# A nanobody against heat shock protein STI

The surface of Triticinae heat shock protein STI covered by this nanobody was mostly helical. It included a short loop and mixed hydrophobic side chains with many charged ones.

Target sequence: MEIKQLEDDNFVKERVSDLKRQADEAFKKQGYLNASVLYTQALKMDNFDAKLLSNRSLCWLRMGDGQRAFDDAAKCKRLRPKWAKAHYRQGAALMFMKEYMLRIPHSRVV

Starting nanobody: QVQLQESGGGLVQAGGSLRLSCAVSGSVFSINSVDWYRQAPGKQRELVASLNSFGRPNYADSVKGRFTITRDNAKNTVYLQMNSLKPEDTAVYYCHAEASLRSNPYLANHYWGQGTQVTVSS

Every structure and outcome here was computed, with nothing measured in a laboratory. Numbering runs sequentially along each chain rather than following an antibody scheme, and all mutations were in the binder. Each variant was built on the running best, initially the starting nanobody, and compared with it.

## The three CDRs and the target's polar side chains

S30L/D35W ranked lower than the start and could not be placed reliably on the target. In CDR1, Ser30 had only grazed target Lys44, whereas Asp35 had made a hydrogen bond to target Asn47 and a salt bridge with Lys75. Tryptophan is bulky and uncharged, so it may have suited that polar site poorly.

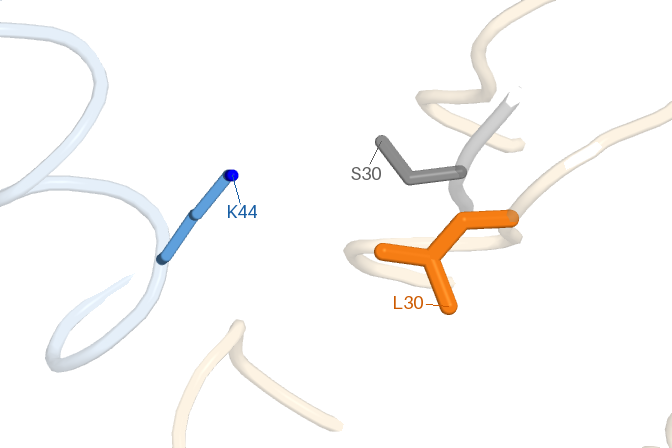
S30L near target Lys44, overlaid on the earlier pose, with the old side chain gray, the new one orange and target residues blue. The close-ups each come from a single predicted structure, whose polar contacts are dashed; the text counts only contacts that most of the models share.

H96R/A108E, both in CDR3, also ranked lower, with its placement uncertain. His96 had rested against target Lys75, and the backbone of Ala108 had hydrogen-bonded to target Arg68. An arginine at 96 could have been repelled by the lysine.

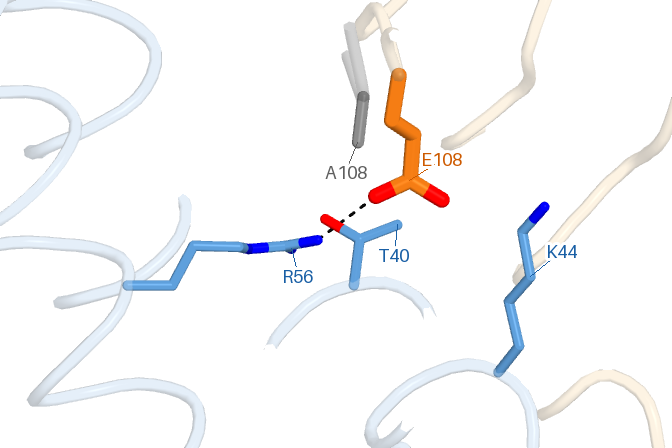
A108E with target Thr40, Lys44 and Arg56.

A lower rank followed for L51I/N52D/H110L, again without a dependable model of the complex. Leu51 had been marginal, but Asn52 in CDR2 had hydrogen-bonded to the backbone of target Met45. His110 in CDR3 had lain against target Asp71 and Lys75 and hydrogen-bonded to Asp72, a bond that a leucine side chain cannot make.

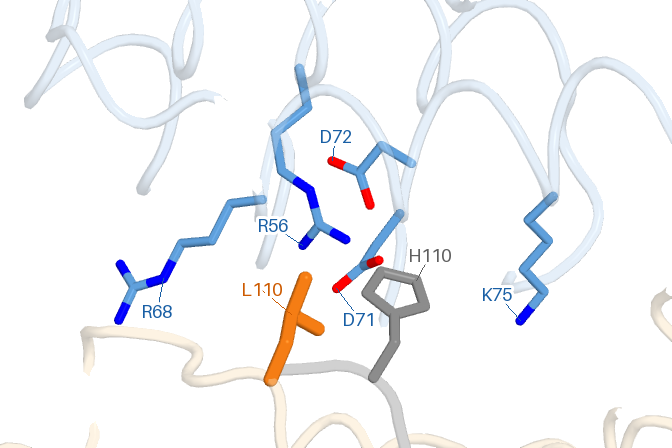
H110L with target Asp71, Asp72 and Lys75.

N32D/N109D ranked lower and left the binder's position unresolved. Asn32 had touched target Lys44, and Asn109 had hydrogen-bonded to target Arg68. Acids beside these bases might seem attractive, so the old contacts did not explain the result.

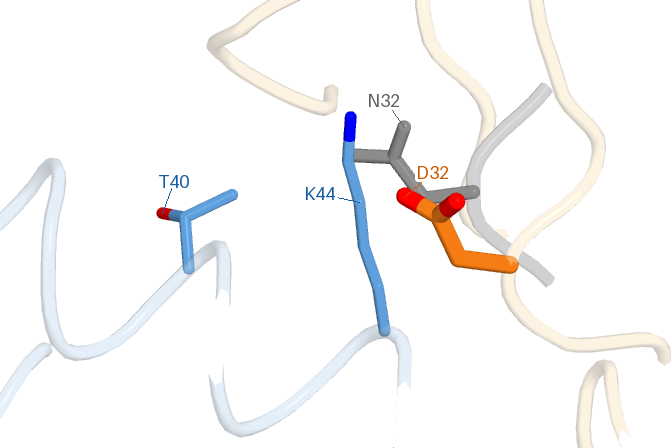
N32D with target Thr40 and Lys44.

S30R/S50I/N58S fell below the start, with no trustworthy pose. In CDR2, Ser50 had hydrogen-bonded to target Asn47, and both it and Asn58 had leaned on target Phe48. Isoleucine removed the hydroxyl, while Arg30 may have brought a positive charge too near target Lys44.

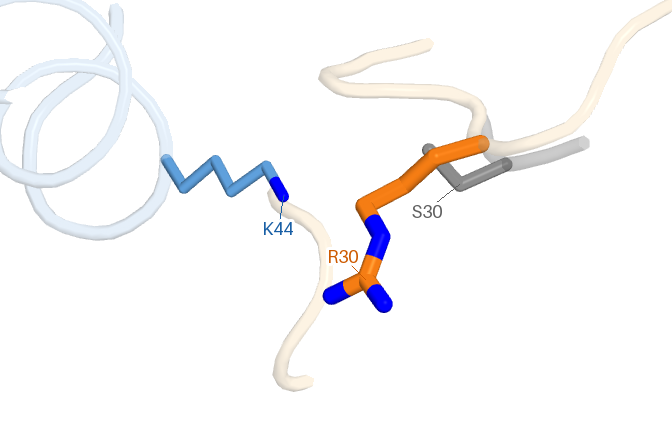
S30R near target Lys44, overlaid on the earlier pose.

S33P/L51Y/S53W ranked lower, and its arrangement on the target was likewise unclear. Ser33 had contacted target Asn47, Leu51 had brushed the same residue, and Ser53 had met target Lys44. Proline restricts the backbone and the two aromatics need room, so any of the three could have disturbed the fit.

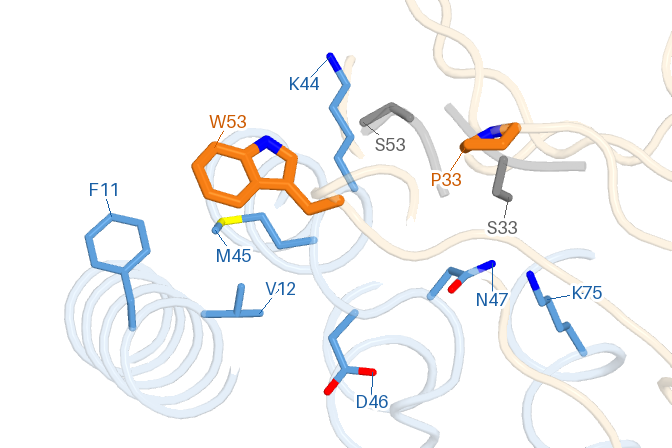
S53W and S33P with target Lys44, Met45 and Asn47, overlaid on the earlier pose.

## CDR3 and the patch around target Trp60

N104Q/Y106D/L107F ranked far higher and became the running best. Positions 104 and 106 had lacked stable contacts, but now Gln104 skimmed target Arg68 and Asp106 lay against target Val37. Phe107 kept the leucine's contacts with target Trp60 and Arg68 and added Leu33 and Met63. In CDR2, Phe54 also reached target Lys44. A broad ring plausibly covered the hydrophobic patch better, though the gain belonged to the three mutations together.

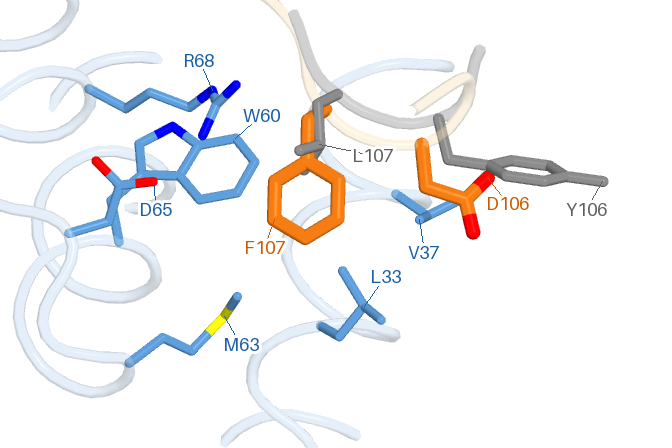
L107F and Y106D with target Leu33, Val37, Trp60, Met63 and Arg68.

## CDR1, CDR2 and the surface around the target loop

N32Q/D35Y/R56K ranked far lower than the running best and yielded no reliable complex. It lengthened the residue beside target Lys44, removed the acid paired with target Lys75, and changed binder Arg56, the salt-bridge partner of target Asp9. Lysine kept the charge at 56, so the loss of Asp35 was a plausible cause, though not an isolated one.

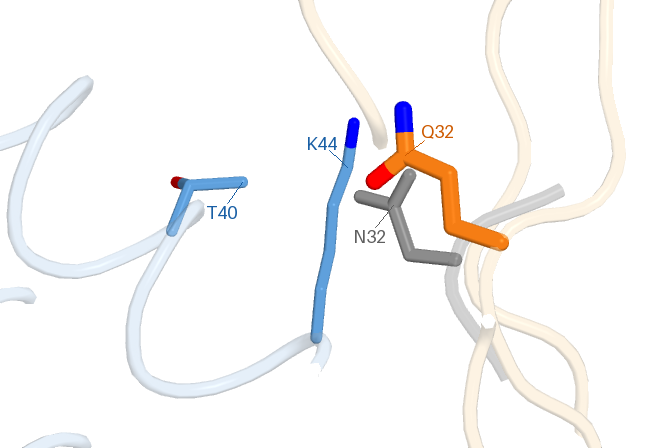
N32Q with target Thr40 and Lys44, overlaid on the earlier pose.

S53A/N58R ranked higher and was carried forward. Ser53 had by then only a glancing contact with target Lys44, and alanine sat more firmly against it. Arg58 met target Phe48, as asparagine had. A methyl group suits the hydrocarbon stem of lysine, and arginine can lie along an aromatic ring, so either may have helped.

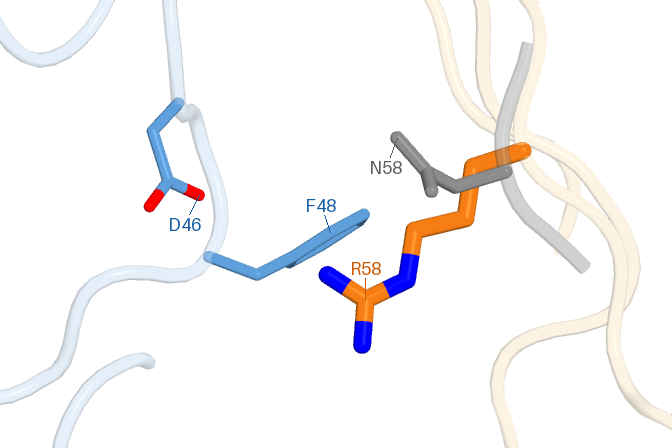
N58R with target Asp46 and Phe48.

## The hydrophobic contacts of CDR3 and CDR2

D106Y/F107L/A108P ranked lower. Tyr106 still touched target Val37, but Leu107 gave up Leu33 and Met63, keeping Trp60 and Arg68. Pro108 preserved the backbone hydrogen bond to target Arg68 and added contact with Trp60. Reduced coverage at 107 or a stiffer loop could have been responsible.

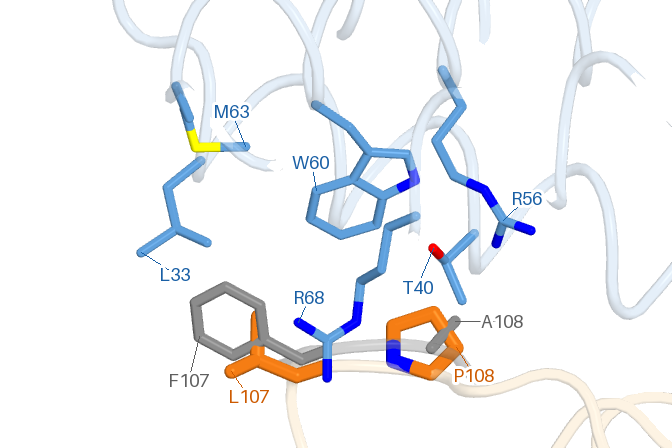
F107L and A108P with target Leu33, Trp60, Met63 and Arg68.

For S33V/F54W, the rank was far lower. Val33 stayed against target Asn47, while Trp54 kept target Met45 but lost Lys44. Elsewhere, Asp35 lost its hydrogen bond to target Asn47, Phe107 left target Met63, and framework Tyr37 gained contact with target Arg78. The larger side chains may have shifted how the binder sat.

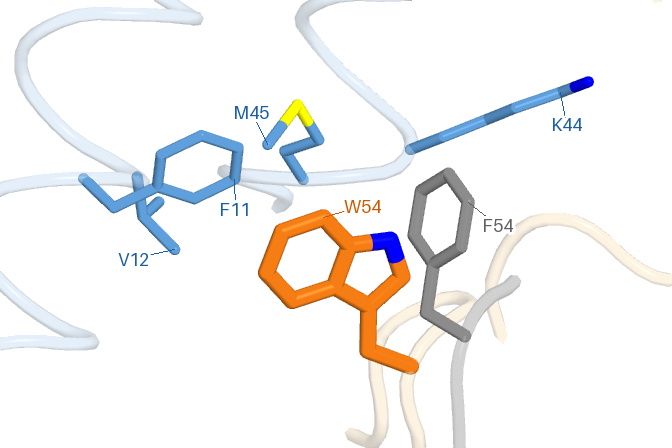
F54W with target Phe11, Val12, Lys44 and Met45.

## CDR3 beside target Arg56

F29Y/E98D/L101S ranked higher, making it the running best. Positions 29 and 101 had no lasting target contact before or after. Asp98, like the longer glutamate, formed a salt bridge with target Arg56 while sitting near the like-charged Asp72.

Ser30 gained a hydrogen bond to target Lys44. However, Asp35 lost its bond to target Asn47, Phe107 lost target Met63, and Asn109 touched target Arg68 without hydrogen-bonding to it. These contacts did not readily explain the improvement.

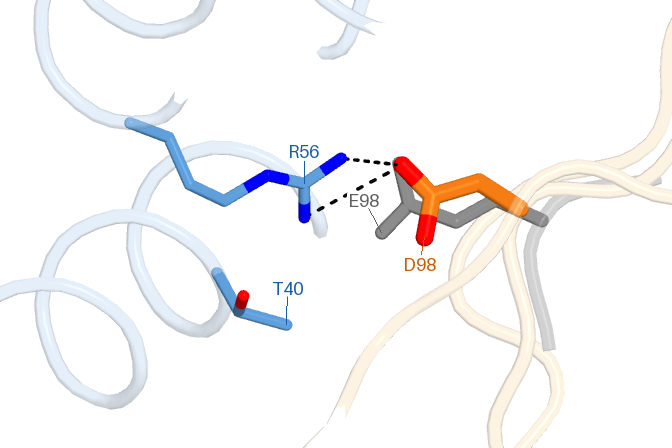
E98D with target Thr40 and Arg56.

## The target loop and Arg68

S50Q/R58F/A108V ranked far lower, and no convincing placement emerged. Ser50 and Arg58 had both contacted target Phe48, with the serine also bonding to Asn47, and Ala108 had bonded to target Arg68 through its backbone. Glutamine and valine may have crowded sites that had held small residues.

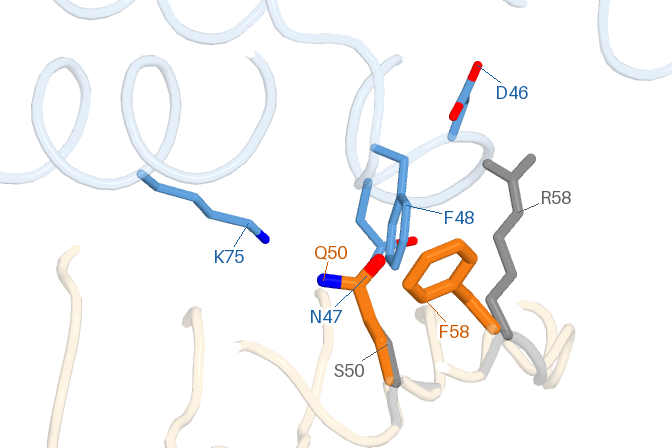
S50Q and R58F with target Asn47 and Phe48, overlaid on the earlier pose.

S30E/N52F/D106M ranked lower despite several new contacts. Glu30 formed a salt bridge with target Lys44, and Met106 reached target Leu33 as well as Val37. Asn32 met target Thr40, and Phe54 made a backbone hydrogen bond with target Lys44. But Phe52 lay against target Met45 and Asp46 without the asparagine's hydrogen bond, and Ser50 lost its bond to target Asn47. Those polar losses may have outweighed the additions.

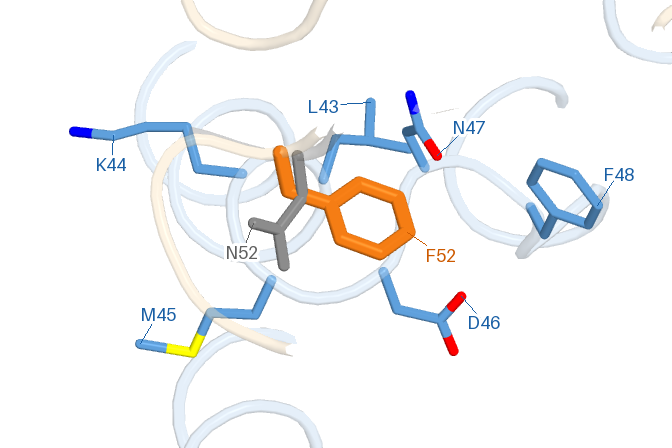
N52F with target Lys44, Met45, Asp46 and Asn47.

D106Y/F107L/N109G ranked about level with the running best, which was kept. Tyr106 remained on target Val37, Leu107 lost target Leu33 but made a backbone hydrogen bond to Arg68, and Gly109 scarcely reached that arginine. Asp35 regained its bond to target Asn47, while Ser30 lost its bond to Lys44. Asp106 and Phe107 were therefore dispensable in this setting. That cast suspicion on Pro108 in the earlier reversion, although the backgrounds differed.

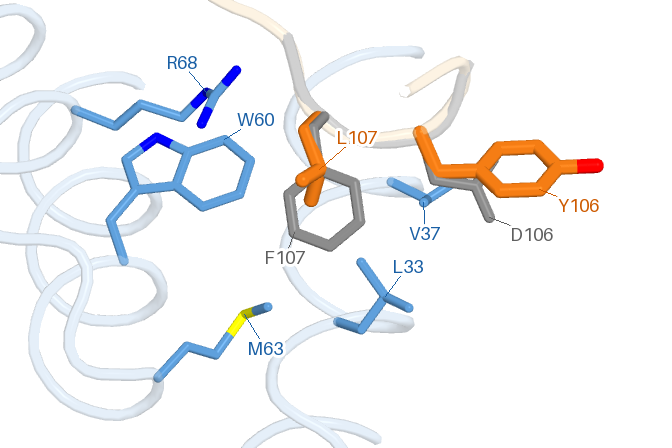
F107L and D106Y with target Leu33, Val37, Trp60 and Arg68.

S50Y/L51I ranked lower. Tyr50 touched target Asn47 and Phe48 but lacked the serine's hydrogen bond, and Ile51 made no persistent contact. Ser30 lost its bond to target Lys44, while Phe107 recovered target Met63. Isoleucine, glutamine and tyrosine at 50 had all appeared in lower-ranked variants, suggesting a need for a small polar residue, though none was tested alone.

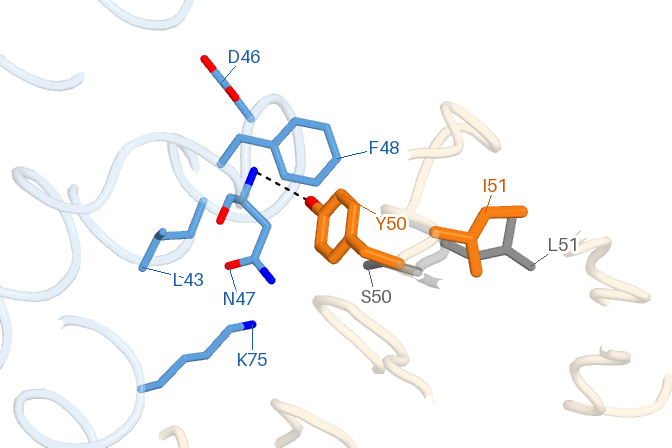
S50Y and L51I with target Asn47, Phe48 and Lys75.

## The whole interface

The best design overall carried F29Y/S53A/N58R/E98D/L101S/N104Q/Y106D/L107F. It ranked far higher than the start, and its interface was predicted with confidence.

Final nanobody: QVQLQESGGGLVQAGGSLRLSCAVSGSVYSINSVDWYRQAPGKQRELVASLNAFGRPRYADSVKGRFTITRDNAKNTVYLQMNSLKPEDTAVYYCHADASSRSQPDFANHYWGQGTQVTVSS

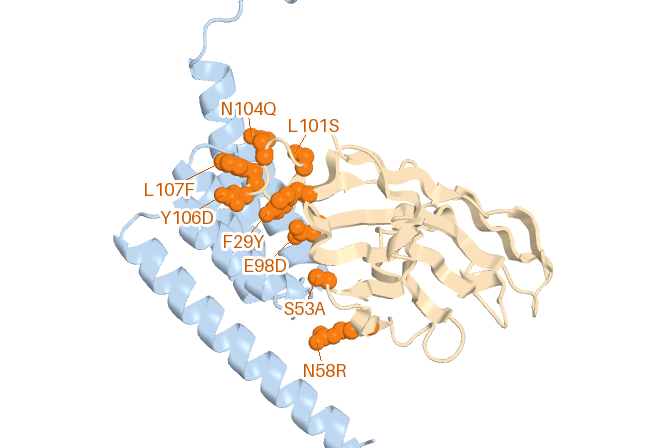
The final complex, with the target pale blue, the binder pale orange and side chains that differ from the start as orange spheres.

Because mutations always came in groups, preferences at single positions remain inferences. Along target Lys44 to Phe48, the predictions favored small polar residues at binder 30, 33 and 50, and Asn52 for its bond to the Met45 backbone. They also favored compact Ala53, aromatic Phe54, and Arg58 against target Phe48.

The favored designs kept binder Asp35 opposite target Lys75, binder Arg56 opposite target Asp9, an acid at 98 opposite target Arg56, and His110 bonded to target Asp72. Target Trp60 and Arg68 suited a hydrophobic residue at 107, either phenylalanine or, in one setting, leucine, followed by a small Ala108.

The predictions argued against aromatics at 35, larger side chains at 33, 50, 54 and 108, and replacing Asn52. Extra contacts or complementary charges did not by themselves ensure better predicted binding.